# Nanobody design against a PPOX class F420-dependent oxidoreductase

The target, a PPOX class F420-dependent oxidoreductase from unclassified Acidobacteriota: MAVKIPQALKKILEDKAYGHVVTFNPAGRPELTMVWMDVDGDELLFNTAEGRRKPDNIRRNPRVIVSVQDRNNPQTYAVFHGKARVTDAGADAHIDKLAKRFLGVEKYPYRQPNEKRVIVRIGVERISGYGWS

The starting nanobody, numbered sequentially along its chain: EVQLQESGGGLVQAGGSLRLSCAASGSIFRFYDAGWYRQAPGKQREVVAVIGPGGSTSYVDSVKGRFTISRDNAKNTVYLQMNSLKPEDTAVYYCNVYDPENERFYEWGKGTLVTVSS

Predicted structure:
């Protein structure tokens, strides 16, 4: 069911990759939004907060689609199909890690009062795209 | 592309009041969250208050009851009314506008310095 993420794609994912993530709303329609992507072993992950659309959509329907592009070669891209889950362990440290990667700062500067950060982890079931194999 | 310009800072004695303003260029302001943040010397920037596009507000505990955030969507402006100021409120105050659903964050402005003397 879950597949391994090739090393070439891990390098793309770790090089400031933005992901375009499809989740499904209560009406079953796709919603496409952008996130800072990360990878941990063979799971994709991104950070968000409680009260946002993506974690709510994922709890109703865990299916997700993620597209990433190589920031250094725009014709190189990957599309991941999989199932997501929402977790909160380590989420505060994780958003600071992403802030350092994407913004060059030690702490995520856009925290909200009383915000609860969460991690969405994606088990990858299928990979397609071009230019990375 | 969007520029943020803070104003209204200054020197004030403890117990006094200031009103900060932040003007945003462009037409996106009314759709997104807006907030005030502050950075004291030697400290990390921290959130002070946030106001949603529909007017819902949140505050950190240290300013509740003393500070009020508001917005004027027609003028693309967010305000921070600061009352009962304390020396620990001394910081550079920055505003920000962002779309949390798409990780769309605007650059920080230069901020406006608030100094509260005891």
């Amino acid at each position: 069911m879950a597949v391994k993420i090739p090393q070439a794609l891990k390098k793309i994912l770790e090089d400031k990759a933005y992901g375009h993530v499809v989740t499904f709303n209560p009406a079953g329609r796709p919603e496409l939004t952008m996130v800072w992507m990360d990878v941990d072993g063979d799971e994709l992950l991104f950070n968000t907060a409680e009260g946002r659309r993506k974690p709510d959509n994922i709890r109703r329907n865990p299916r997700v689609i993620v597209s990433v592009q190589d920031r250094n070669n725009p014709q190189t891209y990957a599309v991941f199909h999989g199932k997501a889950r929402v977790t909160d362990a380590g989420a505060d440290a994780h958003i600071d890690k992403l802030a350092k990667r994407f913004l060059g700062v030690e702490k995520y500067p856009y925290r909200q009062p009383n915000e609860k950060r969460v991690i969405v982890r994606i088990g990858v079931e299928r990979i397609s795209g071009y230019g990375w194999s | 592309e969007v520029q943020l310009q803070e104003s209204g800072g200054g020197l004030v004695q403890a117990g006094g009041s200031l009103r900060l303003s932040c003007a945003a260029s462009g037409s996106i302001f009314r759709f997104y969250d807006a907030g005030w943040y502050r950075q004291a010397p030697g400290k990390q920037r921290e959130v002070v208050a946030v106001i949603g596009p529909g007017g819902s507000t949140s505050y950190v505990d240290s300013v509740k009851g003393r500070f009020t955030i508001s917005r004027d969507n027609a003028k693309n402006t967010v305000y921070l009314q600061m009352n009962s100021l304390k020396p620990e409120d001394t910081a550079v105050y920055y505003c920000n506008v962002y779309d949390p659903e798409n990780e769309r964050f605007y650059e920080w402005g230069k901020g406006t310095l608030v100094t509260v003397s005891s």

Every structure and binding outcome here comes from computation rather than experiment.

## CDR3 and the target's Arg52 region

Trial 1 makes the substitution Tyr98Gln in the binder's CDR3, where the tyrosine only grazes the target's Arg52, Tyr110 and Gln112. Predicted affinity is lower than for the starting design, which remains the incumbent (the best design so far). The variant cannot be placed reliably on the target. Even a lightly engaged ring may fill space that glutamine leaves empty.

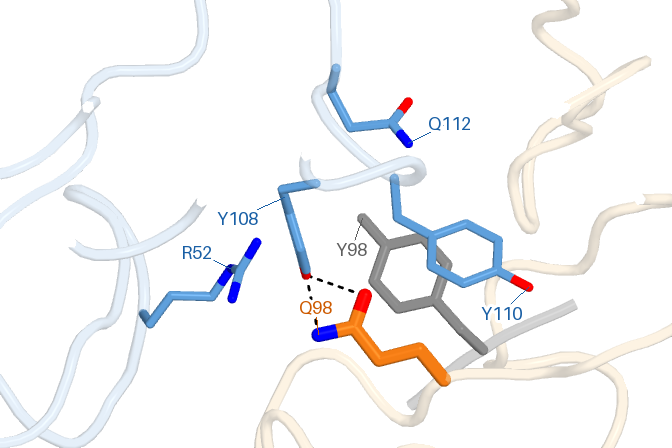
Tyr98Gln near target Arg52, Tyr108, Tyr110 and Gln112, with the old side chain gray, the new one orange and the target blue. Each close-up shows one of several predicted models, with close polar atoms joined by dashes; the text counts only contacts that most of the models share.

Trial 2 replaces the same loosely engaged tyrosine with an acid, Tyr98Asp. This is predicted to be very damaging, and no dependable binding mode emerges. A negative charge might seem to suit the target's Arg52, but aspartate is probably too short to reach it and costly to shield from water.

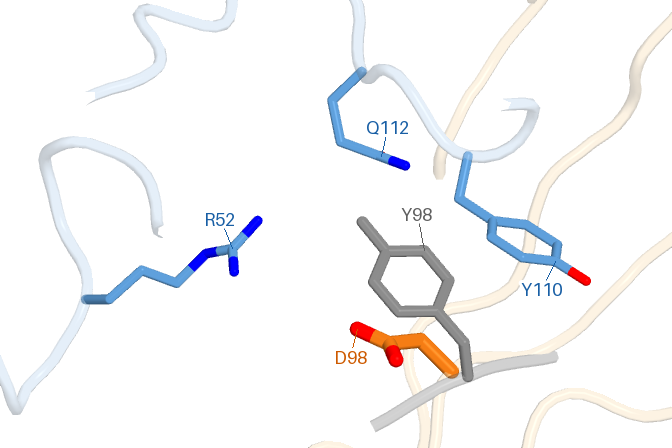
Tyr98Asp overlaid on the incumbent's pose, near target Arg52, Tyr110 and Gln112.

Trial 3 tests Glu101Asn. This CDR3 glutamate lies against the target's Arg52 and Arg53 and hydrogen bonds to the backbone of Arg53, while its own backbone bonds to Lys54. Predicted affinity is much lower, and the pose is uncertain. Asparagine gives up both length and negative charge, which likely matter beside three basic residues.

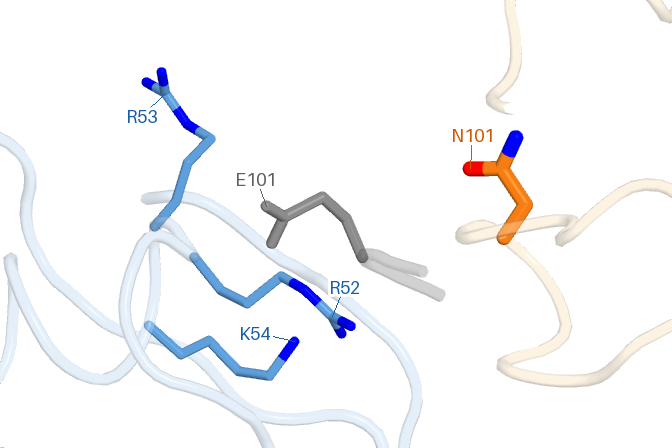
Glu101Asn overlaid on the incumbent's pose, beside target Arg52, Arg53 and Lys54.

## CDR3 along the target's strand and neighboring loops

In trial 4, Asn102Tyr changes a binder residue that rests on the target's Thr33 and hydrogen bonds to the backbone of Met34. The substitution is predicted to be highly damaging, leaving no trustworthy pose. A small amide suits the exposed backbone of a strand, whereas a large ring probably cannot fit or reproduce that bond.

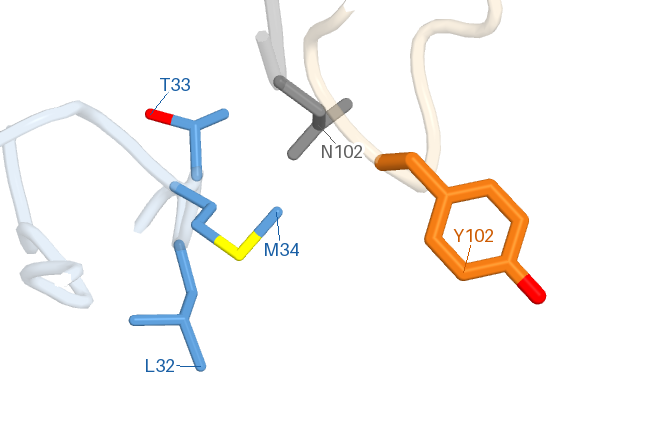
Asn102Tyr overlaid on the incumbent's pose, beside target Leu32, Thr33 and Met34.

Trial 5 introduces Pro100Asp, where the CDR3 proline leans on the target's Arg52. Predicted affinity is far lower, and the binder finds no well-defined position. Proline restricts the backbone and may hold this loop in shape, a role that an opposite charge near Arg52 would not replace.

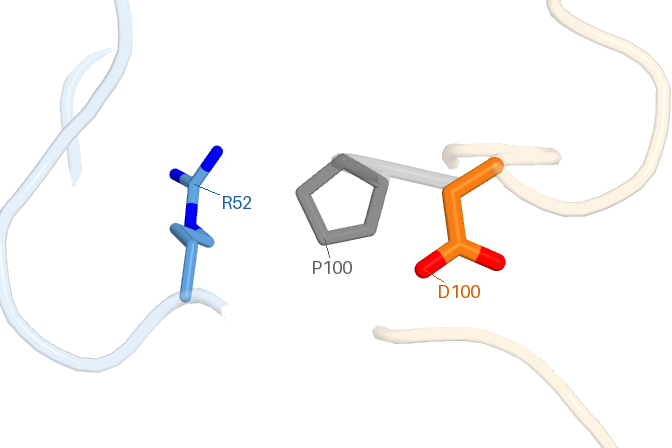
Pro100Asp overlaid on the incumbent's pose, next to target Arg52.

Trial 6 reverses a charge with Glu103Arg, at a binder residue in contact with the target's Val35. The change is predicted to be severely damaging, and the modelled complex is unreliable. One nonpolar contact does not explain such sensitivity, though the glutamate's shape and charge may both suit a surface with basic residues nearby.

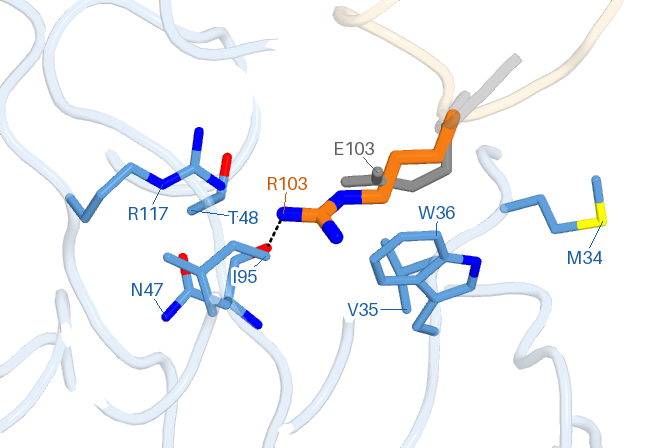
Glu103Arg with target Met34, Val35, Trp36 and Arg117.

Trial 7 returns to the asparagine that meets the target's Thr33 and Met34, this time with Asn102Leu. Predicted affinity is much lower, with no convincing placement. Leucine is close to asparagine in size, but its side chain cannot hydrogen bond. Taken with the tyrosine result, this suggests that the position needs to be both compact and polar.

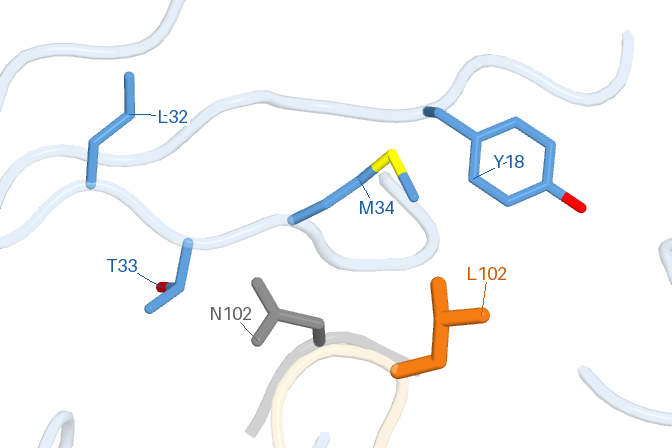
Asn102Leu with target Tyr18, Leu32, Thr33 and Met34.

Trial 8, Asn96Trp, enlarges a residue at the base of CDR3 that touches the target's Tyr110. It is predicted to be very damaging, and the binding geometry is left unresolved. Aromatic rings can stack, but there may be too little room here for an indole.

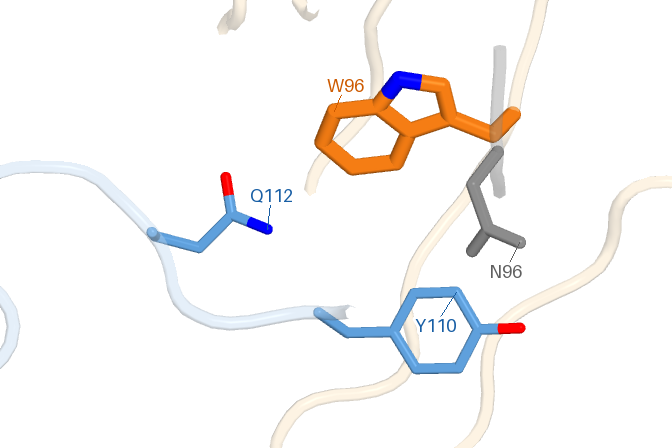
Asn96Trp near target Tyr110 and Gln112.

Trial 9 tries Glu103Trp at the glutamate that lies against the target's Val35. Predicted affinity is far lower, again without a credible pose. If hydrophobic contact were all this position supplied, tryptophan might have served. Like arginine, however, it adds bulk and removes the carboxylate, and either could be responsible.

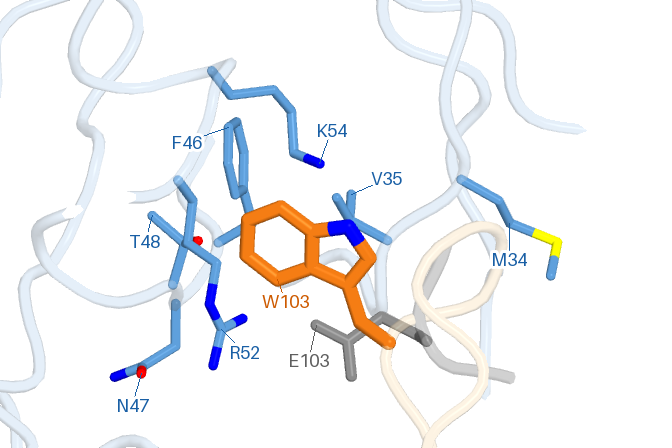
Glu103Trp overlaid on the incumbent's pose, near target Met34, Val35, Arg52 and Lys54.

Trial 10 makes Tyr98Arg, replacing the tyrosine that brushes the target's Arg52, Tyr110 and Gln112. The substitution is predicted to be advantageous, and this variant becomes the incumbent. Arg98 hydrogen bonds to the target's Tyr108 and lies against Tyr110. Elsewhere, the binder's Glu103 gains a backbone-to-backbone hydrogen bond with target Met34 and a contact with Trp36.

Arginine's reach and flat, hydrogen-donating tip probably engage the two tyrosines in a way that glutamine and aspartate cannot. That benefit appears to outweigh the nearby like charges of the target's Arg52 and Arg117, so charge alone would be a poor guide here.

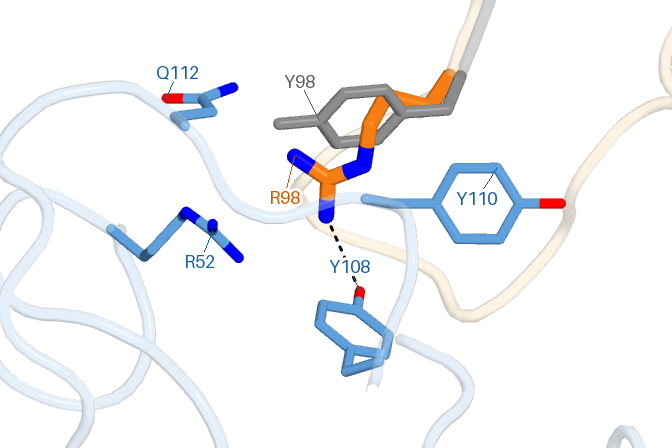
Tyr98Arg with target Arg52, Tyr108, Tyr110 and Gln112.

## CDR2, CDR3 and the target's Tyr108–Pro113 loop

Trial 11 adds Val50Pro to the Arg98 incumbent. The valine, in CDR2, sits against the target's Gln112 and Pro113. Predicted affinity is much lower, and the variant has no clear docking position. Proline lacks a backbone NH and may distort the binder strand that presents this surface.

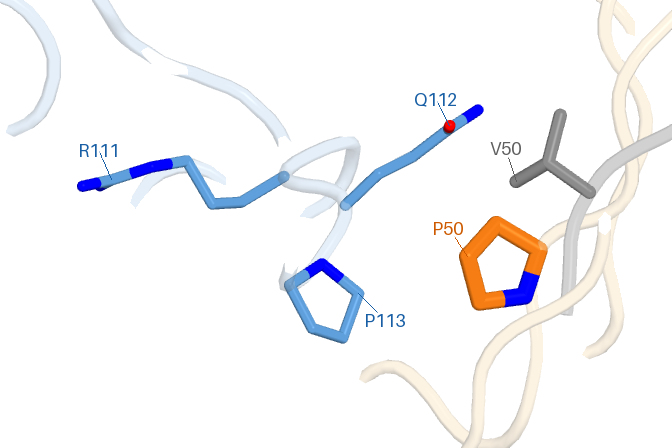
Val50Pro beside target Arg111, Gln112 and Pro113.

Trial 12 is Glu103Asn. In the incumbent, this glutamate pairs its backbone with the target's Met34 and contacts Val35 and Trp36. The substitution is predicted to be highly damaging, and no firm pose results. Since a smaller residue fares as poorly as two larger ones, excess bulk cannot be the whole explanation. Glutamate's particular length and charge probably matter.

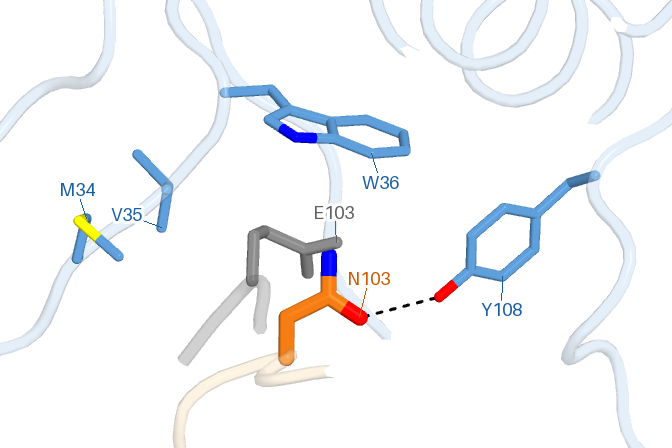
Glu103Asn with target Met34, Val35, Trp36 and Tyr108.

In trial 13, Tyr106Gln replaces a CDR3 tyrosine that makes only slight contact with the target's Tyr110. Predicted affinity is lower. Gln106 does settle against Tyr110, and other binder residues gain interactions: Glu101 bonds to the backbone of target Lys54, Asn102 touches Met34, and Glu103 forms a salt bridge with Arg52.

However, the binder also loses the contacts of Pro100 with target Arg52 and Asn102 with Thr33, along with the backbone bond between Glu103 and Met34. The tyrosine may therefore support the arrangement of the whole loop.

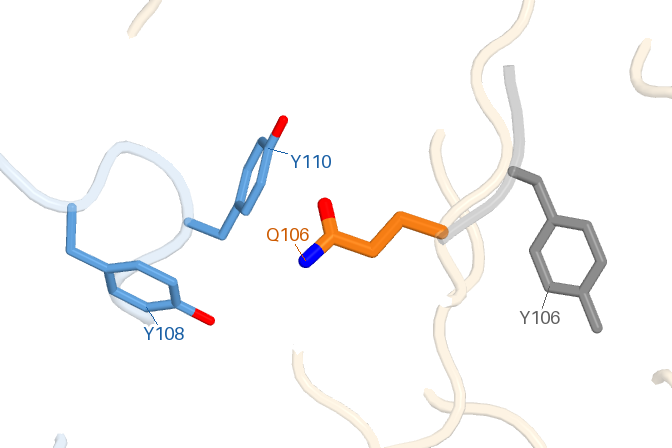
Tyr106Gln near target Tyr108 and Tyr110, with the earlier binder overlaid on the new pose.

Trial 14 removes a hydroxyl through Tyr59Phe, at a CDR2 residue that just skims the target's Pro113. This is predicted to be tolerated, with essentially no change, and the incumbent stays. Phenylalanine keeps the same marginal contact, suggesting that the hydroxyl adds little to the interface.

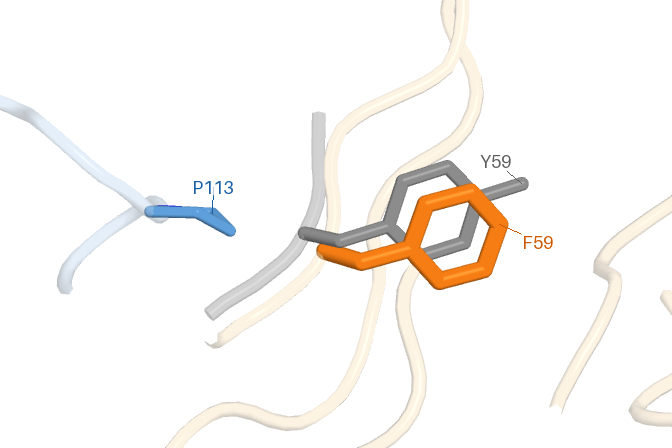
Tyr59Phe near target Pro113.

Trial 15 tests Asn96Pro, at the binder asparagine that meets the target's Tyr110. Predicted affinity is far lower. Pro96 makes no lasting contact with the target, Arg98 loses its hydrogen bond to target Tyr108, and Pro100 leaves target Arg52. A backbone disturbance at the base of CDR3 probably spreads along the loop. With tryptophan also disfavored, this position seems sensitive to both size and backbone geometry.

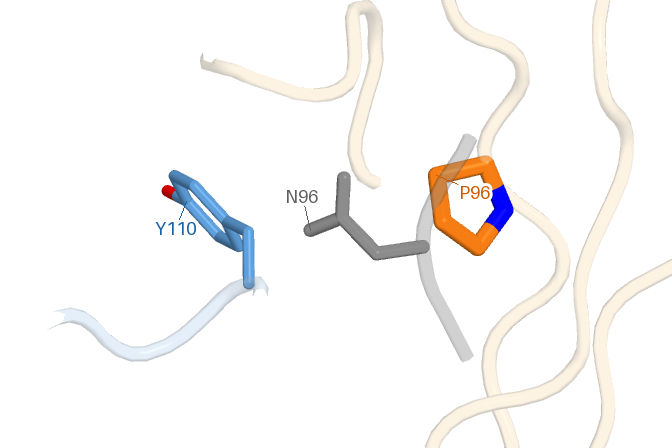
Asn96Pro beside target Tyr110.

Trial 16, Val50Phe, enlarges the CDR2 residue resting on the target's Gln112 and Pro113. Predicted affinity is about the same, so the substitution is not carried forward. Phe50 keeps both contacts. The binder's Arg98 gains a hydrogen bond to the backbone of target Tyr110 and a salt bridge with Glu115, and Asn102 gains contact with target Met34, yet these bring no net benefit. The room for a ring suggests that proline's problem lies in the backbone.

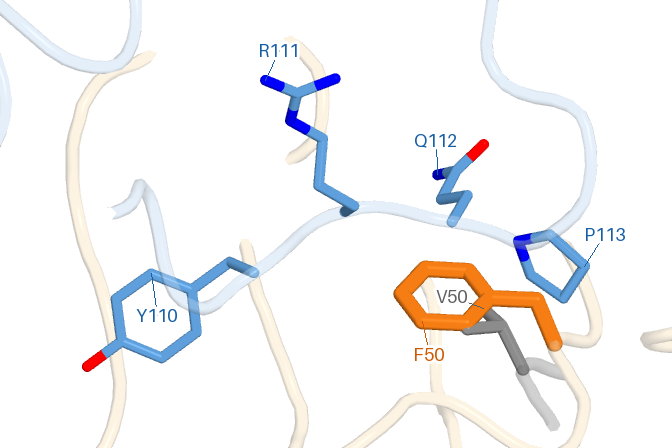
Val50Phe with target Tyr110, Arg111, Gln112 and Pro113.

Trial 17 makes Ser58Ala, where the CDR2 serine touches the target's Pro113. The change is predicted to be damaging. Alanine retains that contact, so the contacts do not explain the loss. The hydroxyl may help local structure or solvation.

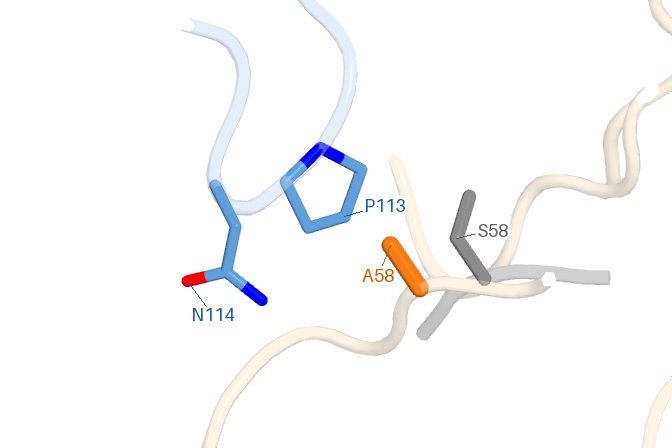
Ser58Ala near target Pro113 and Asn114.

Trial 18 introduces Phe105Val. This CDR3 phenylalanine lies against three target aromatics, Trp36, Tyr108 and Tyr110. Predicted affinity is much higher, and the variant becomes the incumbent. Val105 instead contacts the target's Leu103, while the binder's Glu103 now hydrogen bonds to target Tyr108 and the backbone of its Tyr106 bonds to target Tyr110. The smaller side chain may relieve crowding and let its neighbors seat better, which would explain why giving up aromatic contacts helps.

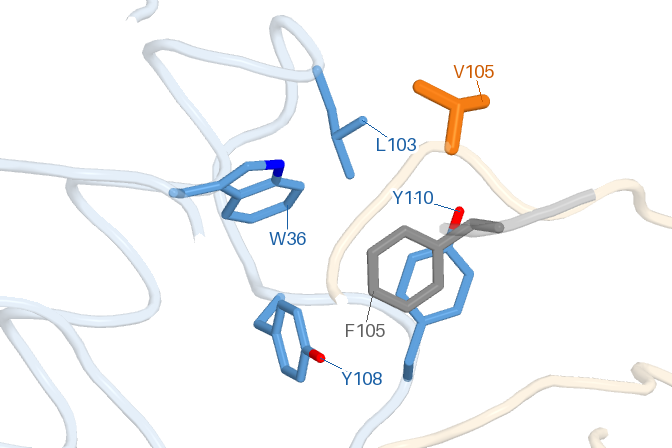
Phe105Val with target Trp36, Leu103, Tyr108 and Tyr110.

## The whole interface

The best design overall carries Tyr98Arg/Phe105Val: EVQLQESGGGLVQAGGSLRLSCAASGSIFRFYDAGWYRQAPGKQREVVAVIGPGGSTSYVDSVKGRFTISRDNAKNTVYLQMNSLKPEDTAVYYCNVRDPENERVYEWGKGTLVTVSS

Its predicted affinity is much higher than that of the starting nanobody, although the modelled interface is only moderately certain.

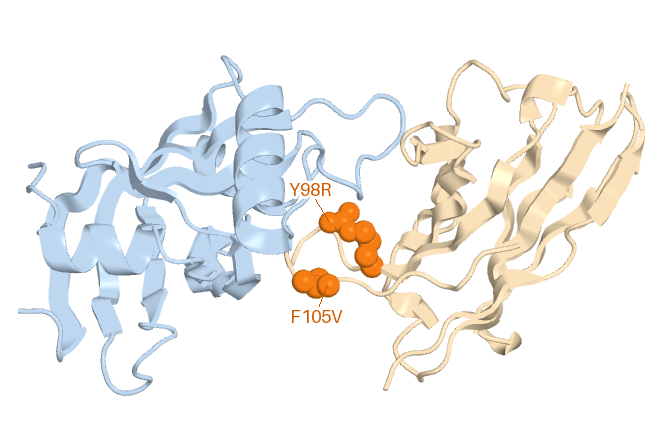
The final complex, with the target pale blue, the binder pale orange and the side chains at Tyr98Arg/Phe105Val as orange spheres.

The predictions favor a binder whose CDR3 carries most of the interface. Against the target's Arg52–Lys54, they favor a rigid Pro100 and an acidic Glu101, which forms a salt bridge with Lys54 in the final model. Along the target's Thr33–Trp36 strand, they favor a compact, polar Asn102 and the length and charge of Glu103. Around the target's Tyr108 and Tyr110, they favor a long hydrogen-bond donor in Arg98, a small Asn96 and an aromatic Tyr106, with a modest hydrophobic Val105 facing target Leu103.

At the target's Arg111–Pro113, the binder's Val47, Val50, Ser58 and Val60 provide packing. Its Asp33 and Tyr37, neither of them varied, hydrogen bond to target Gln112 and the Arg111 backbone, respectively. Serine is preferred to alanine at binder position 58, while phenylalanine is tolerated at 50 or 59.

The predictions disfavor proline at binder positions 50 and 96, large rings at 96, 102, 103 and 105, leucine at 102, and glutamine at 98 or 106. They also argue against removing the acids at 101 and 103, or placing aspartate at 98 or 100 simply because a target arginine is nearby.